Student: The target is a YdaS family helix-turn-helix protein: MTLDDFLNSKSPKMSHAAFAELIDASQATVSRYLNGDRFPPPETIRKIVSATKGKVTADDLLVGFERAKKAKASESAA

The starting design is an antibody Fv: VH: QVQLVQSGAEVKETGESLNISCKVSGNSSTNYWVSWVRQMPGNGLEWMGRIHLGNGDINYRPSFQGHVTISADKSTSTAYLQWRSLKASDTAMYYCARTKGGSSDSYLLSRGLRIWGQGTMVTVSS VL: EIVMTQSPLTLPVTPGAPASISCRSSQSLLDSNDFDFLDWYLQKPGQSPQLLIYLAEIQASGVPDRFSGSGSGTDFTLKISRVEAEDVGVYYCMQSYSGTDFGQGTRLEIK

A model of the two together, with the target as the first chain:
């Protein structure tokens, strides 16, 4: 599942800040991962995979990043 | 960088009182818990209780309730562990440790012992 | 109170070999959001304990990649893929689902 899907699967929905604290990152950094502004480095990918018990894979992060970048590119062109 | 600095080693006799301290430095938030952990000579770790630096809430392990007092001074970010009357069985290393804390949801972060003090050795002779 | 049982209590390991430490809880540590409230700590000789793994599987900052945690509910495992001399010490699991309880410790030794 995507990282956004993982956050939404929690009750209540897990905030970017709460997830950031799980992986010892800032809220801004997690928001950048979700918005396509930054791709997580390898050590952070491992933490995300661990924190989600493998439900969010490295491939899921790559797909999510590319989709978010594409969405931002379309927004700028419009 | 957050650090926990404990007061120095103590050599005491039975029946004496004692107050040991754990000062938290390196951040301005008080939204975190400080736990006290006992390690008797040659033994494992034993959680004693905790205090929330922000609101003063205290939880004790039942076996320690009434035998020690946990308190804090919010203005100095210092937690305390106190005995009114020491016993020889109080001889141990005492650690303080705190949760991560900060501005985020404390549900997941109010429990783990992220940052540890250096320990305070307490020796009580009869 | 949740009883935490570690095995083995003493673990002699050849340098470079893998190591595995088991921790079992008397009650499930899994919450309704699928988080397991189980941590692993290492106390090196003469030092304070340090956090290695939290929430069963998440590596704390600065912990080498050779340390990994797994398990859920009542059965948990800490693995060291290749033991180094600096890994010597006592390993503790700790539950924080309801109250706080440590396991009795596993002393890792180089043989």
């Amino acid at each position: 599942m995507t990282l956004d899907d993982f956050l939404n699967s929690k009750s209540p929905k897990m905030s970017h800040a709460a997830f950031a604290e799980l992986i010892d990152a800032s809220q801004a950094t997690v928001s950048r991962y979700l918005n396509g502004d930054r791709f997580p480095p390898p050590e952070t990918i491992r933490k995300i995979v661990s924190a989600t018990k493998g439900k969010v894979t490295a491939d899921d992060l790559l797909v999510g990043f590319e989709r978010a970048k594409k969405a931002k590119a379309s927004e700028s062109a419009a | 960088q957050v650090q926990l600095v404990q007061s120095g080693a103590e050599v005491k006799e039975t029946g004496e009182s004692l107050n040991i301290s754990c000062k938290v430095s390196g951040n301005s938030s008080t939204n975190y818990w400080v736990s006290w952990v006992r390690q008797m000579p040659g033994n494992g770790l034993e959680w004693m209780g905790r205090i929330h630096l922000g609101n003063g809430d205290i939880n004790y392990r039942p076996s320690f309730q009434g035998h020690v007092t946990i308190s804090a001074d919010k203005s100095t970010s210092t937690a305390y562990l106190q005995w009114r009357s020491l016993k020889a069985s109080d001889t141990a290393m005492y650690y303080c440790a705190r949760t991560k804390g900060g501005s985020s949801d404390s549900y997941l972060l109010s429990r783990g012992l992220r940052i540890w003090g250096q320990g305070t050795m307490v020796t009580v002779s009869s | 109170e949740i009883v935490m049982t570690q095995s083995p209590l003493t673990l002699p390991v050849t340098p470079g070999a893998p190591a595995s430490i088991s921790c079992r809880s008397s009650q499930s540590l899994l919450d309704s959001n699928d988080f397991d409230f189980l941590d692993w700590y290492l106390q090196k000789p003469g030092q304070s304990p340090q956090l290695l793994i939290y929430l069963a599987e998440i590596q704390a900052s600065g912990v080498p990649d050779r340390f990994s945690g797994s398990g859920s509910g009542t059965d948990f495992t800490l693995k060291i893929s290749r033991v180094e001399a600096e890994d010597v010490g006592v390993y503790y699991c700790m539950q924080s689902y309801s109250g706080t309880d440590f396991g009795q410790g596993t002393r890792l030794e180089i043989k």

How does it sit on the target?

Tutor: Every structure and binding outcome here is computed rather than measured. I mark heavy-chain residues H: and light-chain residues L:, numbered sequentially along each chain; residues without a prefix are the target's.

In CDR-H3, H:Lys100 and H:Arg114 form salt bridges with Asp24, while H:Asp105, H:Leu108 and H:Leu109 rest against helical Ala18, Leu22 and Glu21, respectively. In CDR-L1, L:Asn33 and L:Phe35 meet the loop around Lys10, and L:Asp34 and L:Asp36 pair with Lys55 and Lys53. From CDR-L2, L:Ile58 touches Leu22 and Ala51, and L:Ser61 hydrogen-bonds to Asp24. In the framework, L:Tyr54 meets Leu22 and L:Asp65 pairs with Arg46.

Student: What does H:Ser104→Arg/L:Ala60→Ser do?

Tutor: Predicted binding stays about the same. The original residues, in CDR-H3 and CDR-L2, only graze Ala17 and Asp24, and neither replacement finds a lasting partner. H:Leu109 gains contact with Leu22, but the starting design remains the running best.

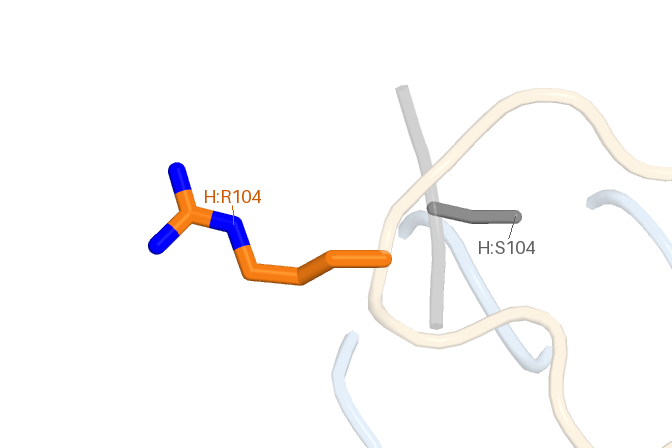
H:Ser104→Arg with the old binder overlaid on the new pose, old side chain gray and new orange; target residues, blue in close-ups, are too distant to appear. The close-ups each come from a single predicted structure, whose polar contacts are dashed; some don't hold up in repeat predictions, and the text doesn't count them.

Student: What about L:Phe35→Leu/L:Ser61→Arg?

Tutor: This is predicted to impair binding severely. The phenylalanine ring lies against Lys10, Met14 and Leu22, and the serine hydrogen-bonds to Asp24. The new design cannot be placed reliably. A smaller leucine may cover that greasy patch poorly, but the arginine could also contribute.

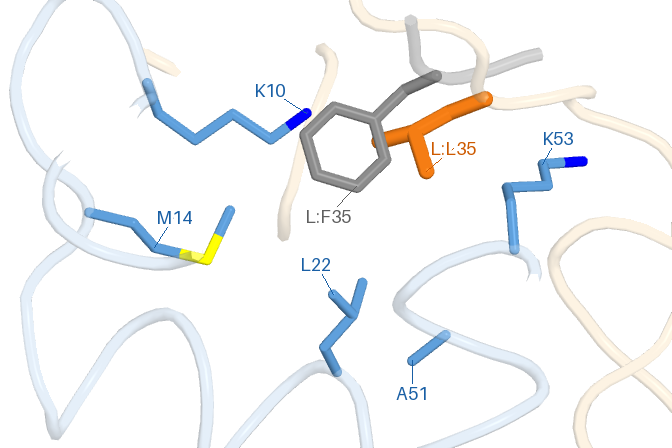
L:Phe35→Leu with target Lys10, Met14, Leu22, Ala51 and Lys53.

Student: And H:Thr99→Ala/H:Asp105→Gly, in CDR-H3?

Tutor: Little changes in predicted binding. H:99 has no stable target contact either way, and glycine gives up the aspartate's contact with Ala18. The H:Lys100 salt bridge and the H:Leu109 contact with Glu21 also go, while H:Tyr107 reaches Pro12 and Met14, and H:Arg111 reaches Glu21. The loop seems able to trade contacts. Neither change is kept.

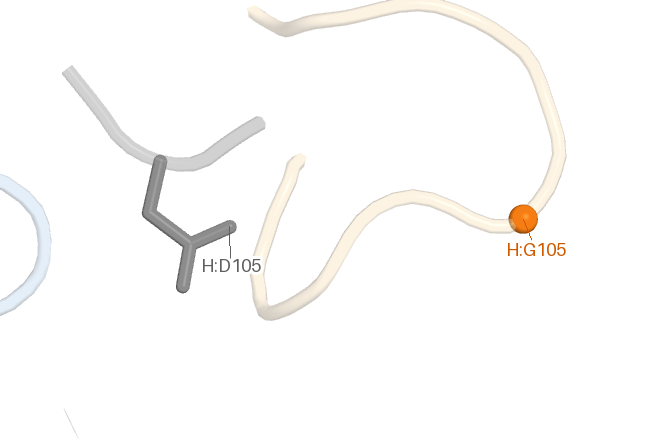
H:Asp105→Gly with the old binder overlaid on the new pose and no target residue near enough to draw.

Student: How does H:Ser104→Asp/H:Asp105→Asn fare?

Tutor: It is predicted to bind about as well as the running best, which stays. Asparagine preserves the contact with Ala18, so that contact apparently needs no charge. The new aspartate holds nothing steadily, and H:Ser103 gains a backbone hydrogen bond to Glu21.

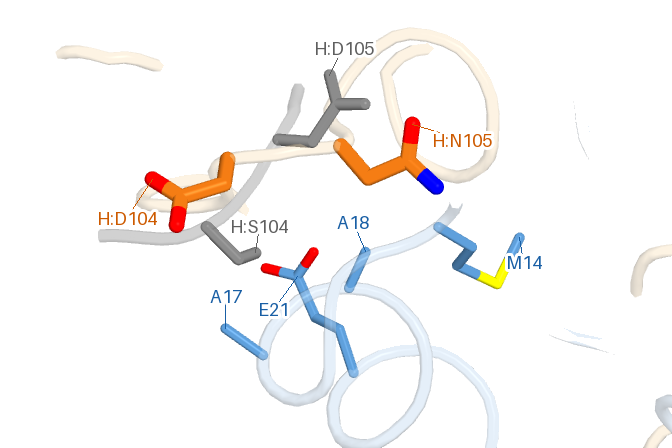
H:Ser104→Asp/H:Asp105→Asn with target Met14, Ala17, Ala18 and Glu21.

Student: What happens with H:Ser103→Tyr alone?

Tutor: Binding is predicted to be essentially unchanged. Serine merely brushes Glu21, whereas tyrosine lies across Ala17, Ala18 and Glu21 and hydrogen-bonds to Glu21 through its backbone. More contact does not automatically help, and the change is not kept.

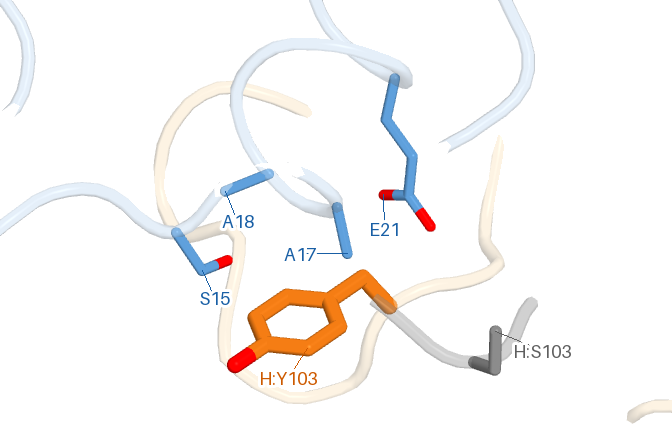
H:Ser103→Tyr with target Ser15, Ala17, Ala18 and Glu21.

Student: And L:Asn33→Thr, in CDR-L1?

Tutor: That is predicted to impair binding sharply. Asparagine nestles against Lys10, bonds to it through its own backbone, and hydrogen-bonds to the backbone of Ser11. With threonine, the pose is uncertain. Its shorter, branched side chain probably cannot reproduce the amide's reach or the local loop shape.

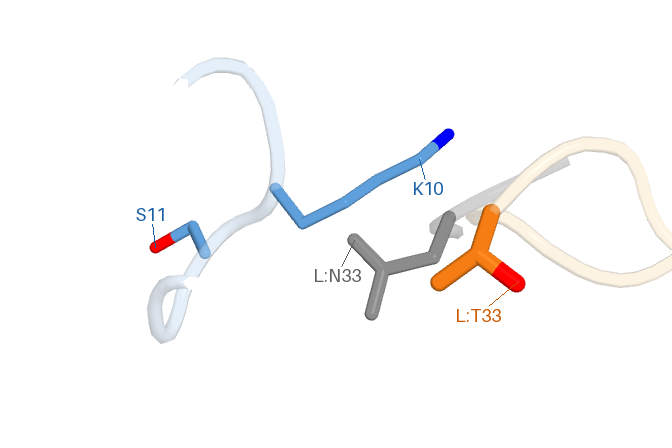
L:Asn33→Thr with target Lys10 and Ser11.

Student: What comes of H:Gly101→Thr/L:Ser61→Asp?

Tutor: The pair is predicted to impair binding. The glycine sits at the edge of Glu21 and the serine bonds to Asp24; no dependable pose shows their replacements. Aspartate might repel Asp24, or threonine might crowd CDR-H3, and this design cannot separate the two.

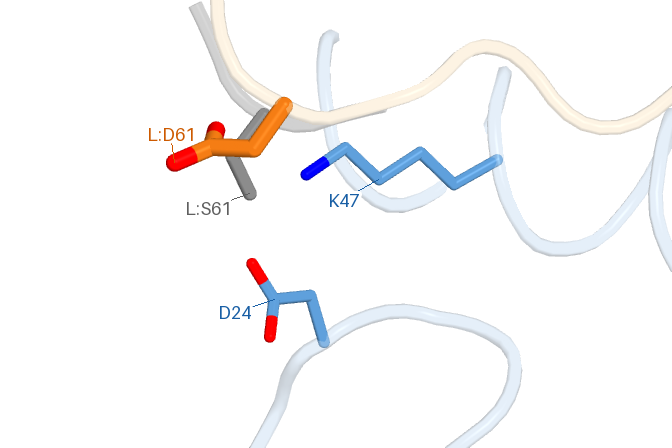
L:Ser61→Asp with target Asp24 and Lys47.

Student: What about L:Asp34→Tyr?

Tutor: It is predicted to impair binding. Aspartate forms a salt bridge with Lys55 while its backbone hydrogen-bonds to Lys53. The tyrosine design has no trustworthy placement, but losing a negative charge beside these lysines is a plausible cause.

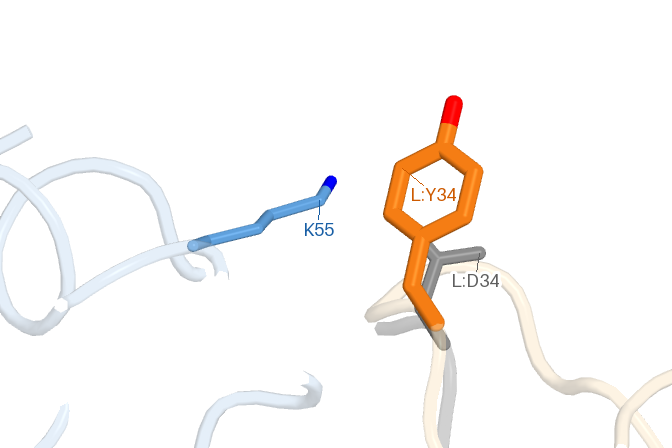
L:Asp34→Tyr with target Lys55.

Student: And L:Phe35→Leu/L:Gln59→Arg?

Tutor: This is predicted to impair binding greatly, and the pose is unresolved. Leucine again replaces the ring against Lys10, Met14 and Leu22, while arginine adds positive charge where the CDR-L2 glutamine skims Lys47. Suspicion falls on the leucine, shared with the earlier pair, though it never appears alone.

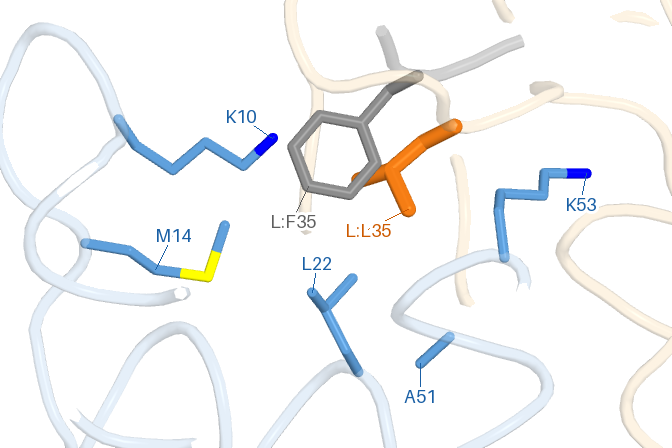
L:Phe35→Leu with target Lys10, Met14, Leu22, Ala51 and Lys53.

Student: How about H:Ser103→Glu/H:Arg114→Ser?

Tutor: Predicted binding holds roughly level. Glutamate gains a backbone hydrogen bond to Glu21, serine loses the arginine's salt bridge with Asp24, and L:Phe35 trades Leu22 for Phe6. That bridge looks dispensable, at least in this combination. The running best stays.

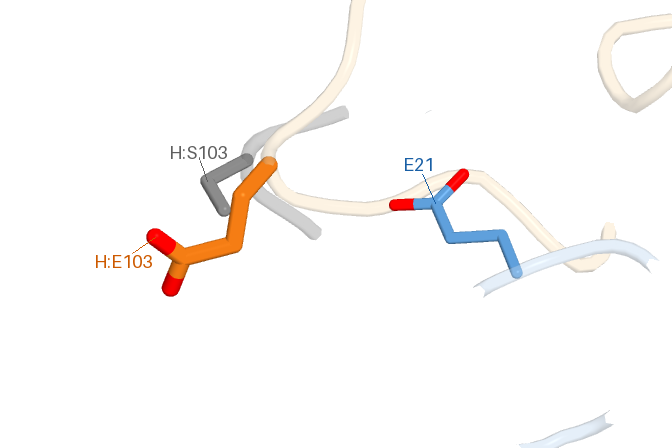
H:Ser103→Glu with target Glu21.

Student: What does H:Gly101→Arg/L:Asp34→Gln do?

Tutor: It is predicted to impair binding heavily, leaving no reliable pose. Glutamine can hydrogen-bond but lacks the charge that pairs with Lys55, which fits the tyrosine result. A bulky arginine replacing the glycine near Glu21 may add to the cost.

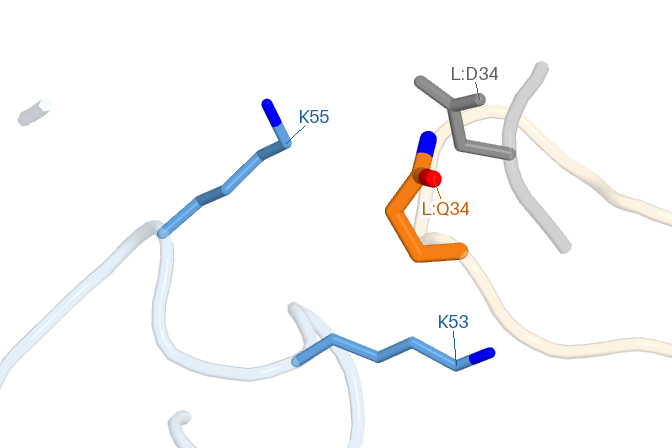
L:Asp34→Gln with target Lys53 and Lys55.

Student: And L:Ser61→His by itself?

Tutor: It makes no appreciable difference to predicted binding and is not kept. The hydrogen bond to Asp24 fades to a light touch, while H:Ser103 gains a backbone bond to Glu21 and H:Leu109 meets Leu22. Losing the serine's bond alone therefore seems unlikely to explain the earlier pairs involving L:61.

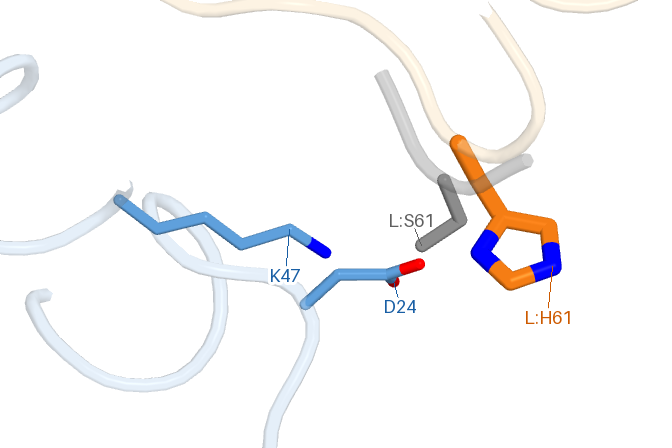
L:Ser61→His with target Asp24 and Lys47.

Student: What about H:Lys100→His/H:Ser104→Val?

Tutor: Together they are predicted to impair binding, and the placement becomes doubtful. Lysine bonds to the Glu21 backbone and pairs with Asp24; histidine, shorter and mostly neutral, may do neither. H:104, barely in reach of Ala17, tolerates other changes, so I suspect the histidine, without ruling out the valine.

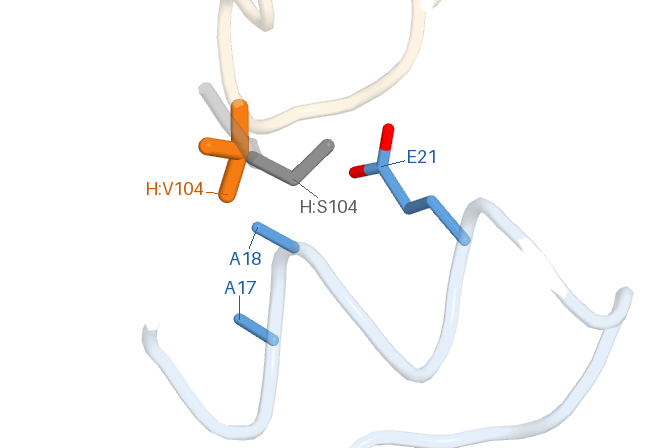
H:Ser104→Val with target Ala17, Ala18 and Glu21.

Student: And L:Asp36→Ser?

Tutor: This single change is predicted to impair binding drastically. The aspartate forms a salt bridge with Lys53, and the serine design has no convincing pose. A short, neutral hydroxyl is probably a poor substitute for that carboxylate.

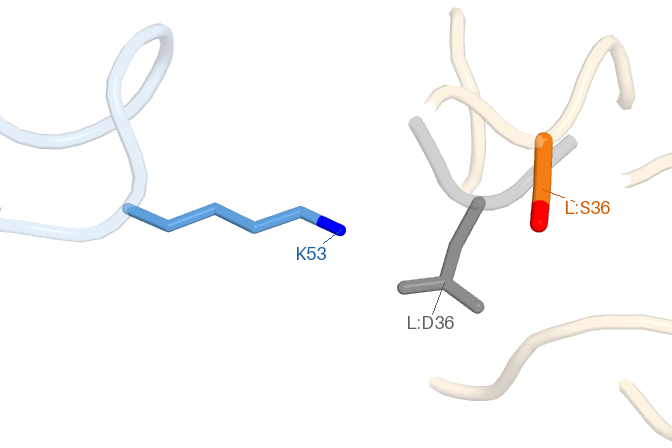
L:Asp36→Ser with target Lys53.

Student: How does H:Gly101→Ala/L:Glu57→Gln fare?

Tutor: It is predicted to improve binding and becomes the running best. In CDR-L2, glutamate only skirts Ser50 and Lys53. Glutamine leans against Lys53 and hydrogen-bonds with Ser50, both through its own backbone and to the serine's. Unlike a carboxylate, its amide can donate to a backbone carbonyl, which may be the advantage.

Alanine loses the glycine's faint contact with Glu21. Meanwhile H:Tyr107 gains Pro12 and Met14, H:Leu108 gains Ala18, and H:Leu109 leaves Glu21, so the credit cannot go to glutamine alone.

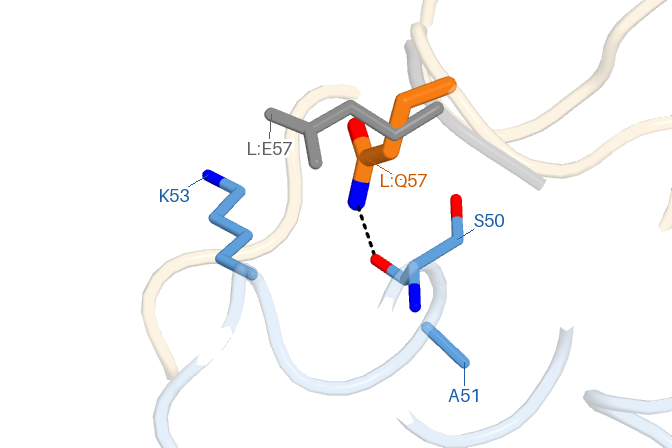
L:Glu57→Gln with target Ser50, Ala51 and Lys53.

Student: From there, what does H:Ala101→Gly/H:Ser103→Ala do?

Tutor: This too is predicted to improve binding, so it is the new running best, with glycine restored and L:Gln57 retained. Neither position touches the target steadily before or after. H:Leu109 returns to Glu21, H:Lys100 stops lying against Glu21, and H:Tyr107 leaves Pro12 and Met14. These contacts do not explain the gain.

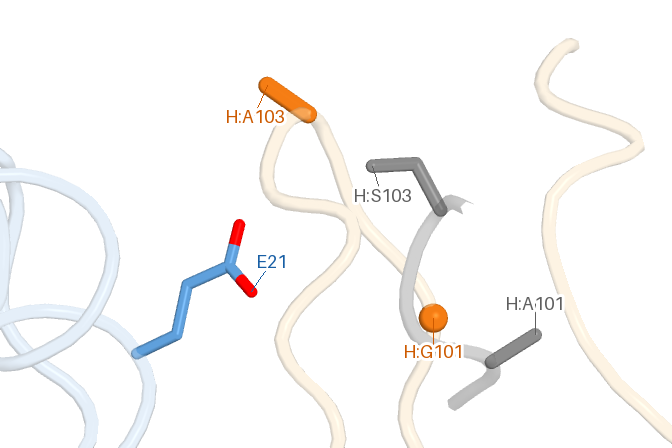
H:Ala101→Gly/H:Ser103→Ala with target Glu21, the old binder overlaid on the new pose.

Student: And L:Ile58→Met on that design?

Tutor: Methionine is predicted to improve binding and is carried forward. Isoleucine touches Leu22 and Ala51; methionine keeps Ala51 and exchanges Leu22 for Ser50. Its longer, unbranched side chain may settle more comfortably along that helix, beside L:Gln57.

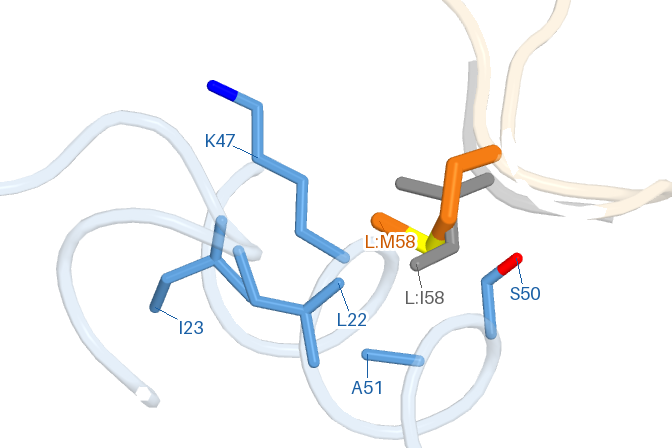
L:Ile58→Met with target Leu22, Ile23, Lys47, Ser50 and Ala51.

Student: Which design is best overall?

Tutor: The one carrying H:Ser103→Ala/L:Glu57→Gln/L:Ile58→Met. It is predicted to bind far better than the start, though its modelled interface is only moderately certain. Its sequence is: VH: QVQLVQSGAEVKETGESLNISCKVSGNSSTNYWVSWVRQMPGNGLEWMGRIHLGNGDINYRPSFQGHVTISADKSTSTAYLQWRSLKASDTAMYYCARTKGGASDSYLLSRGLRIWGQGTMVTVSS VL: EIVMTQSPLTLPVTPGAPASISCRSSQSLLDSNDFDFLDWYLQKPGQSPQLLIYLAQMQASGVPDRFSGSGSGTDFTLKISRVEAEDVGVYYCMQSYSGTDFGQGTRLEIK

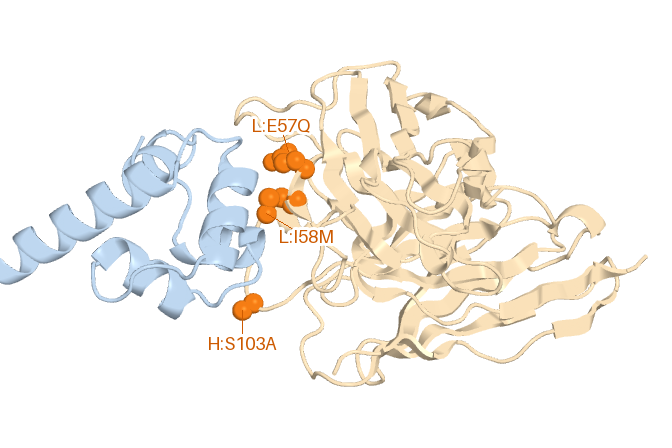
The final complex, target pale blue and binder pale orange, with side chains that differ from the start as orange spheres.

Student: So what does this target want from a binder?

Tutor: The predictions favor a CDR-L1 fitted to the target's lysine-bearing loops: asparagine at L:33 for Lys10 and Ser11, aspartates at L:34 and L:36 for Lys55 and Lys53, and probably an aromatic ring at L:35 against Lys10 and Met14. In CDR-L2, they favor flexible, hydrophobic methionine at L:58 along Ser50 and Ala51, and probably a neutral amide at L:57.

In CDR-H3, lysine at H:100 seems worth keeping for Glu21 and Asp24, with small residues at H:101 and H:103 in the best design. H:103 to H:105 accept varied side chains, but extra contact there brings no clear predicted benefit by itself. The leucines at H:108 and H:109, along with L:Tyr54 and L:Asp65, remain in the interface, though their importance is untested.

Above all, the predictions argue against neutralizing L:Asp34 or L:Asp36, or putting threonine in place of L:Asn33. With less certainty, since the evidence comes from paired changes, they also discourage shrinking L:Phe35, replacing H:Lys100, putting bulk at H:101, or adding charge at L:59 or L:61.